# Reading the interface of a minibinder for a MarR regulator

The target is a MarR family winged helix-turn-helix transcriptional regulator from Phyllobacteriaceae.

Target sequence: MENQLGQLSKAIAFLAEFRKLDSEMQMQTALIFLLIAKDEGCSVRDLEQLTGLTSASCSRNVAALSDVGRKGNPGHNLVAVKVDADDRRQRNLFLTTKGRAVLASALEGFRNAD

Starting binder sequence: SRRDPDRYTLRELLELAEEYARLARSRSSSEGEDSEEAREARAAAEALLLMVRVVEELDREERQ

Predicted starting complex, target first:
């Protein structure tokens, strides 16, 4: 179907921005970024509920997206972790300035693909 | 099994999706759709289409 091929072209154009950052990025890492973008202020616990991933897995993906990184790999600095104003033990997730720029570039690629 | 589309790297996902597009163009009939490679390529394409749907929701929110 030509419509499905057109949608795949849009997906390829969108993901090109993420592939520039890390050609080995897992889909779950990109998905977690998108979920944070969709609901800034969410917590790791929210991500666990949305994805069904373990706490450890969500934390590793958030670390990869943040400025912390993972063992042997620097972080992408797309996500910032902030202490909740009402509960100092809770960490809430937001896009960084770089994260917003990456999202905007990816959306522009998505919109312009045909 | 281990080939859950959510666990592919983006490179792997894009390679499989490109293969699906190639197969769809060269096989307008139903033949060859049952191969393991065709199934993996279809699963990768379906995962990408799901991500497109999420992106469309984000795009709509930003336009408001």
């Amino acid at each position: 179907m030509e419509n499905q091929l057109g949608q795949l072209s849009k997906a390829i154009a969108f993901l090109a921005e993420f592939r520039k950052l890390d050609s080995e990025m897992q889909m779950q890492t990109a998905l977690i970024f998108l979920l944070i973008a969709k609901d800034e202020g969410c917590s790791v616990r929210d991500l666990e509920q949305l994805t069904g991933l373990t706490s450890a897995s969500c934390s590793r993906n958030v670390a990869a997206l943040s400025d912390v990184g993972r063992k042997g790999n620097p972080g992408h600095n797309l996500v910032a972790v902030k202490v909740d104003a009402d509960d100092r033990r809770q960490r809430n997730l937001f896009l960084t300035t770089k994260g917003r720029a990456v999202l905007a570039s990816a959306l522009e690629g998505f919109r312009n693909a045909d | 099994s281990r080939r859950d589309p959510d666990r592919y790297t983006l490179r792997e996902l894009l390679e499989l999706a490109e293969e699906y597009a190639r197969l769809a163009r060269s096989r307008s009939s139903s033949e060859g759709e049952d191969s393991e490679e065709a199934r993996e390529a279809r699963a990768a394409a379906e995962a990408l289409l799901l991500m497109v749907r999420v992106v469309e929701e984000l795009d709509r929110e930003e336009r408001q």

Nothing here was tested in a laboratory: every structure and every effect on binding is a model's prediction.

## The binder's helices

What's the likely effect of Y20F with L48H?

Prediction: Likely a loss in binding relative to the starting design, which remains the reference. Binder Leu48, in helix 3, rests against target Leu8 and Ala11, while Tyr20, in helix 1, grazes target Gln4. The mutant cannot be placed reliably on the target. A polar histidine may suit that greasy patch poorly, though Tyr20 also loses its hydroxyl.

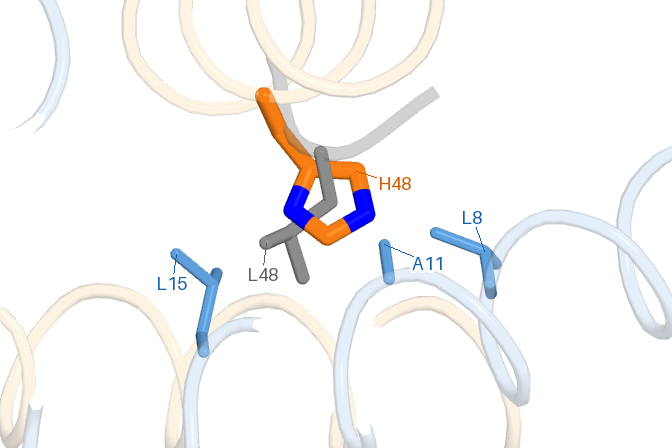
L48H near target Leu8, Ala11 and Leu15, with the old side chain in gray, the new one in orange and target residues in blue. These views use one predicted model apiece and draw its polar contacts as dashes; some don't hold up in repeat predictions, and the text doesn't count them.

Good or bad for binding: R7E, L58I and D59E together?

Prediction: Good, and this mutant becomes the reference. In helix 3, Glu59 keeps aspartate's salt bridge to target Arg111 and also reaches Phe110, plausibly thanks to its extra methylene. Binder Ile58 meets target Leu34, Ala37 and Lys38 as leucine did, and binder Val54 gains contact with target Leu35 and Lys38. Loop position 7 stays peripheral. No single mutation can claim the gain.

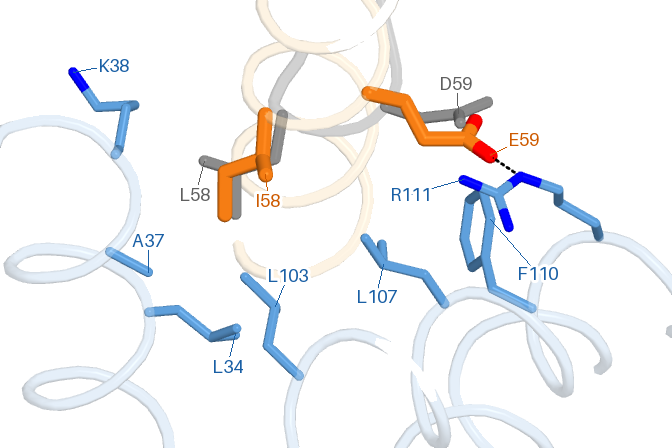
L58I and D59E beside target Leu34, Ala37, Lys38, Phe110 and Arg111.

Does L49H with E57R leave binding intact?

Prediction: No, it impairs binding, and no dependable complex emerges. In the reference, binder Leu49 lies against target Gln4, Gln7 and Leu8, and binder Glu57 against target Lys38. Histidine offers less hydrophobic surface, while arginine would put a positive charge beside a lysine. Either could be responsible.

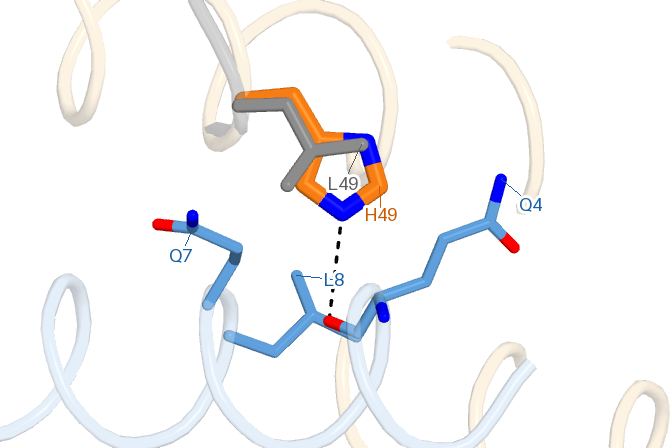
L49H beside target Gln4, Gln7 and Leu8.

## The N-terminal loop and neighboring helices

Is the D6G and L13A mutant a gain, a loss or neutral for binding?

Prediction: A large gain, and both mutations carry forward. In the loop, Gly6 gives up aspartate's contact with target Leu53 but still hydrogen-bonds to target Gln28, backbone to backbone. In helix 1, Ala13 touches target Met27 as leucine did. Binder Ala17 now reaches target Leu8, and binder Leu48 trades target Ala11 for Met27. Smaller side chains may let the binder settle more comfortably around Met27.

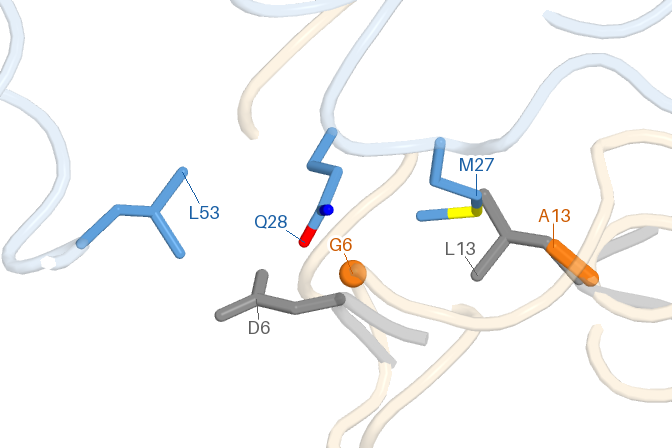
D6G and L13A with target Met27, Gln28 and Leu53.

What's the binding verdict on Y20W with L48W?

Prediction: Strongly unfavorable, with much weaker binding and no trustworthy placement. In the reference, binder Tyr20 hydrogen-bonds to target Gln4, and binder Leu48 sits between target Leu8 and Met27. Tryptophan lacks tyrosine's hydroxyl and is far bulkier than leucine, so a lost bond, crowding or both could be at work.

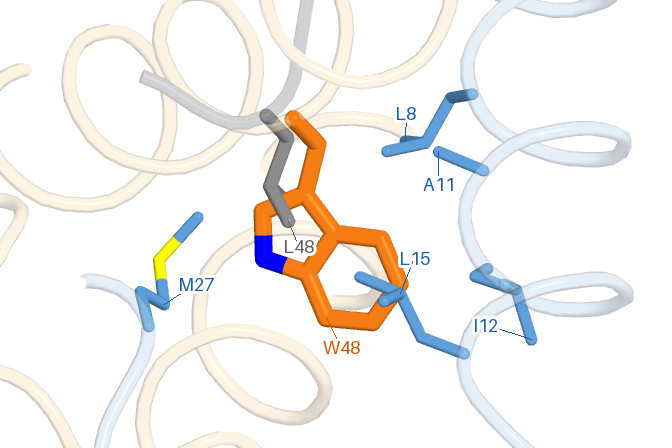
L48W among target Leu8, Ala11, Ile12, Leu15 and Met27.

What's the likely effect of Y8F, T9N and L49I together?

Prediction: Likely a large loss in binding. Binder Phe8 preserves the loop's backbone bond to target Met27, and Asn9 adds a hydrogen bond to target Glu24, which threonine only touched. In helix 3, however, Ile49 keeps target Gln7 while losing Gln4 and Leu8, and binder Glu56 loses its bond to target Gln7. Isoleucine's branching may fit poorly there, though the mutations are not separated.

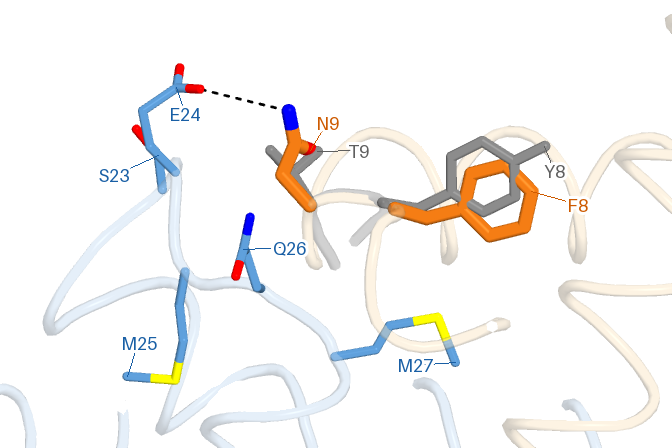
T9N and Y8F along target Ser23, Glu24, Met25, Gln26 and Met27.

Good or bad for binding: R11M with A24D?

Prediction: Bad. In helix 1, Met11 leans on target Arg19, which arginine only brushed, but has no charge to offer nearby target Glu24. Asp24 loses alanine's contact with target Met1. Binder Leu14, Ala45 and Met51 also shed contacts, and binder Arg63 approaches the like-charged target Arg111. The new methionine contact seems too little to compensate.

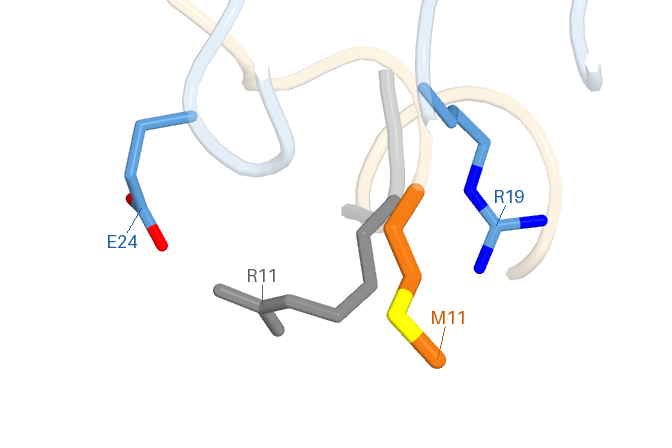
R11M beside target Arg19 and Glu24.

## Binder position 10 and the hydrophobic face

Does L10F with L23E leave binding intact?

Prediction: No, it impairs binding severely, and the binder's position becomes uncertain. Binder Leu10 nestles among target Leu15, Phe18, Arg19, Met25, Gln26 and Met27, with a backbone bond to Met25. A rigid ring may not fit that pocket. Binder Leu23 has no lasting target contact, but a charge there could disturb the binder's own fold.

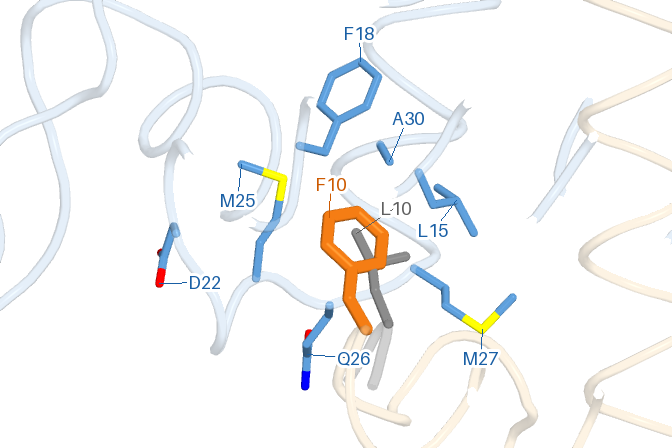
L10F among target Leu15, Phe18, Asp22, Met25, Gln26, Met27 and Ala30.

Is the L10A and M51I mutant a gain, a loss or neutral for binding?

Prediction: A large loss, with no credible arrangement of the complex. Alanine would leave much of binder Leu10's pocket empty. Binder Met51, in helix 3, spreads across target Leu15, Met27, Ala30, Leu31 and Leu34, a span that shorter, stiffer isoleucine may not cover. Both mutations alter well-buried positions, so either could matter.

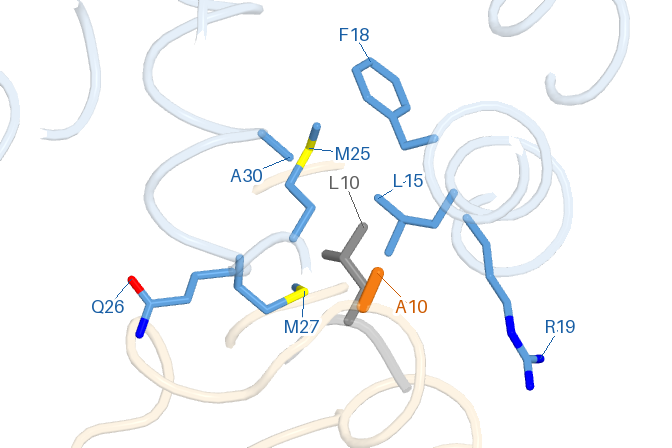
L10A among target Leu15, Phe18, Arg19, Met25, Gln26, Met27 and Ala30.

What's the binding verdict on R25F, L48Y and I58M together?

Prediction: Strongly unfavorable, with much weaker binding and an unresolved placement. In the reference, binder Arg25 skims target Leu5, Ile58 touches target Lys38, and Leu48 meets target Leu8 and Met27. Histidine, tryptophan and now tyrosine at position 48 all appear in weaker mutants. This suggests that rings fit badly there, although each came with other mutations.

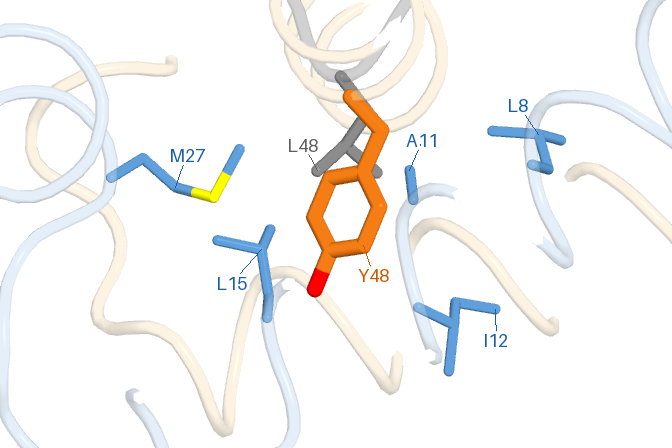
L48Y among target Leu8, Ala11, Ile12, Leu15 and Met27.

What's the likely effect of L10I with L14I?

Prediction: Likely a gain in binding, making this the new reference. Binder Ile10 retains target Leu15, Phe18, Arg19 and Met25, backbone bond included, while releasing Gln26 and Met27. In helix 1, Ile14 keeps target Ile12 and exchanges Arg19 for Leu15. Binder Arg11 forms a salt bridge with target Glu24. Both mutations preserve size and hydrophobicity, so the benefit may come from shape.

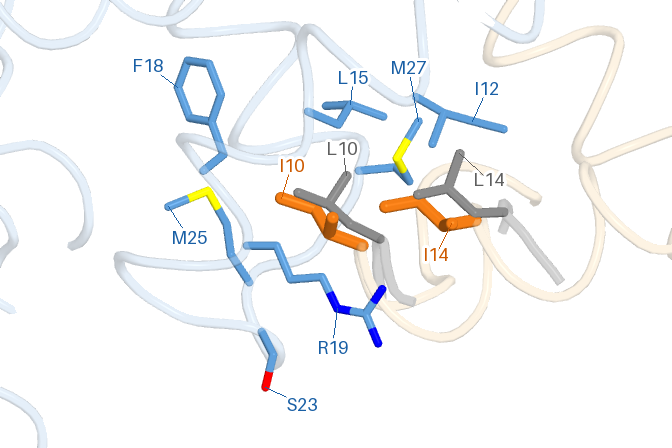
L10I and L14I with target Ile12, Leu15, Phe18, Arg19, Met25 and Met27.

## Helix 3 and the surrounding contacts

Good or bad for binding: A38G, L48A and V52L together?

Prediction: Neither good nor bad, so the reference stands. Binder position 38 stays clear of the target. Ala48 only brushes target Leu8, Ala11, Leu15 and Met27, where leucine made firm contact. Leu52 keeps valine's partners, target Gln7, Ala11 and Phe110, and adds Lys10. Opposing effects may cancel, or position 48 may simply tolerate shrinking.

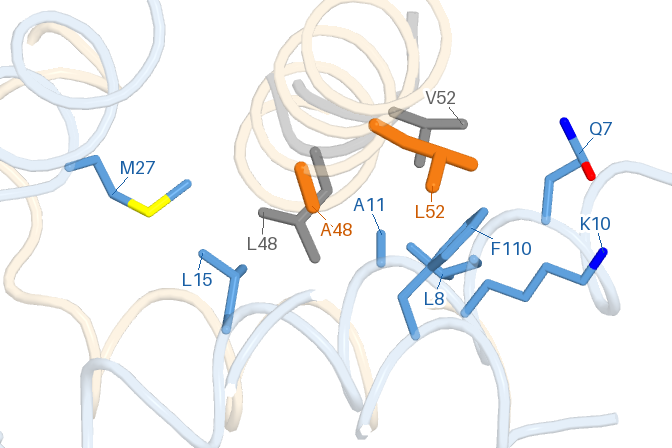
V52L and L48A near target Gln7, Leu8, Lys10, Ala11, Leu15, Met27 and Phe110.

Does Y8R with A45R leave binding intact?

Prediction: No, it impairs binding severely. Binder Arg8 keeps the loop's backbone bond to target Met27. In helix 3, Arg45 retains alanine's contact with target Leu8 and adds a hydrogen bond to Gln4. Meanwhile, binder Tyr20, Leu49 and Met51 lose target Leu8, Gln4 and Phe14, respectively. A long, charged side chain may displace its neighbors, but the contacts do not fully explain so large a drop.

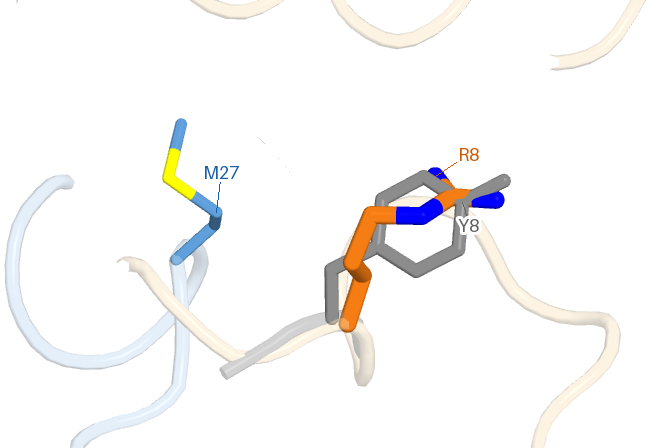
Y8R beside target Met27.

Is the A13L and V54E mutant a gain, a loss or neutral for binding?

Prediction: A loss. Binder Glu54 forms a salt bridge with target Lys38 but gives up valine's hydrophobic contact with Leu34. Restored Leu13 touches target Met27 just as alanine does, while binder Leu48 loses target Leu15. The result fits the earlier hint that position 13 is better small, though an exposed salt bridge may also be a poor trade for nonpolar contact.

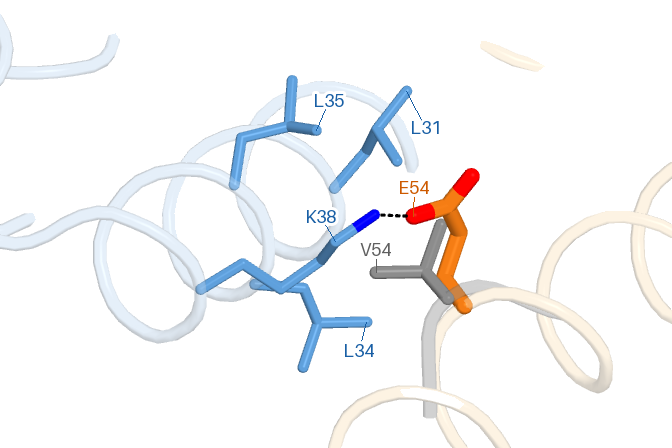
V54E near target Leu31, Leu34, Leu35 and Lys38.

What's the binding verdict on I10T with L49H?

Prediction: Unfavorable, with weaker binding. Binder Thr10 keeps target Arg19 and Met25 and hydrogen-bonds to the backbone of Asp22 and Ser23, but loses Leu15 and Phe18. Binder His49 hydrogen-bonds to target Gln7 in place of leucine's contacts with Gln4, Gln7 and Leu8. Both mutations exchange hydrophobic contact for polar bonds, which apparently do not repay the cost.

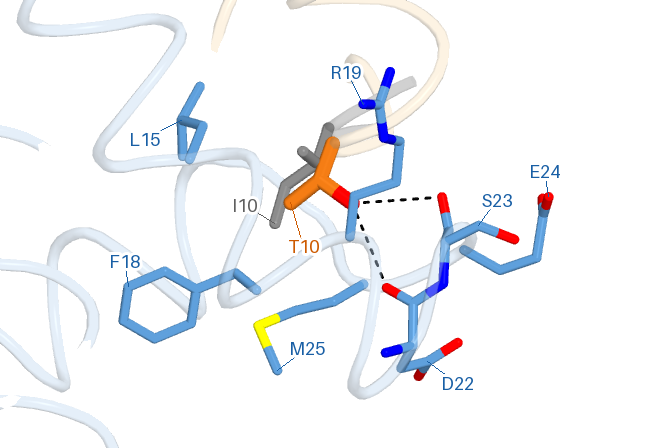
I10T among target Leu15, Phe18, Arg19, Asp22, Ser23 and Met25.

What's the likely effect of A44Q with V52L?

Prediction: Likely a gain in binding, and both mutations are kept. Binder Gln44 just reaches target Met27, where alanine had no lasting contact. Longer Leu52 again adds target Lys10 to Gln7, Ala11 and Phe110, this time with binder Leu48 still in place. That makes Leu52 a plausible contributor, though it is never tried alone.

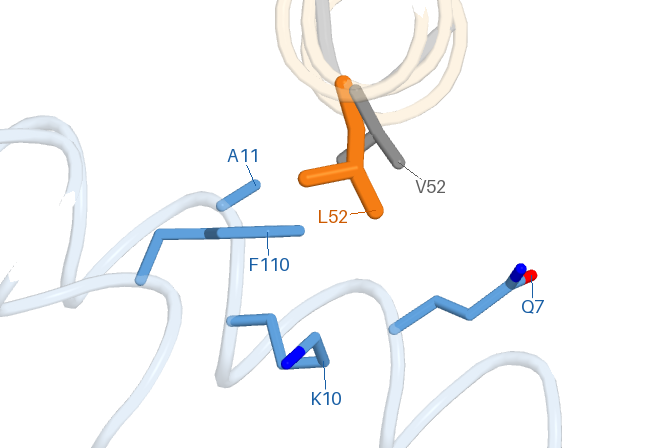
V52L beside target Gln7, Lys10, Ala11 and Phe110.

## The whole interface

This last mutant is the best overall, predicted to bind far better than the starting design through a confidently modelled interface. It carries D6G, R7E, L10I, L13A, L14I, A44Q, V52L, L58I and D59E.

Final binder sequence: SRRDPGEYTIREAIELAEEYARLARSRSSSEGEDSEEAREARAQAEALLLMLRVVEEIEREERQ

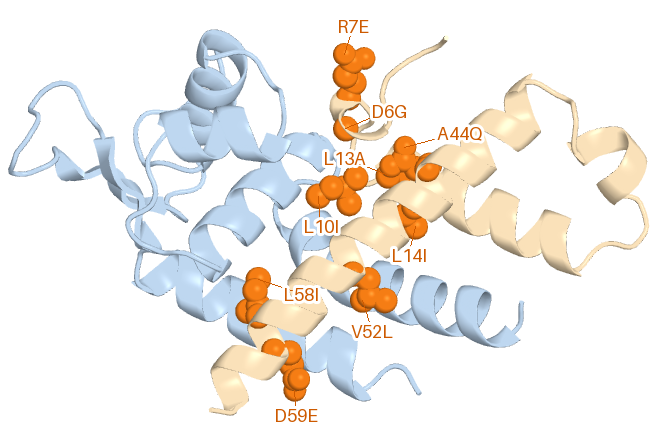
The final complex, with the target in pale blue, the binder in pale orange and side chains that differ from the start as orange spheres.

The predictions favor a binder loop whose backbone, at positions 6, 8 and 10, pairs with target Gln28, Met27 and Met25. Binder position 10 does best with a medium-sized aliphatic side chain, such as isoleucine, against target Phe18, Arg19 and Met25. Around it, the favored binder residues are small Gly6 and Ala13, hydrophobic Ile14, and Arg11 facing target Glu24.

Along helix 3, the predictions favor nonpolar, nonaromatic side chains: Ala45, Leu48 and Leu49 over target Leu8, Met51 against target Leu15 and Leu34, Leu52 and Val55 against target Phe110, and Val54 and Ile58 beside target Leu34. Acidic binder residues suit the edge, with Glu57 near target Lys38 and Glu59 paired with target Arg111.

Because mutations came in groups, the cautions are inferences. The predictions disfavor rings at binder positions 10 and 48, alanine or threonine at 10, histidine or isoleucine at 49, and trading hydrophobic contact for a new hydrogen bond or salt bridge.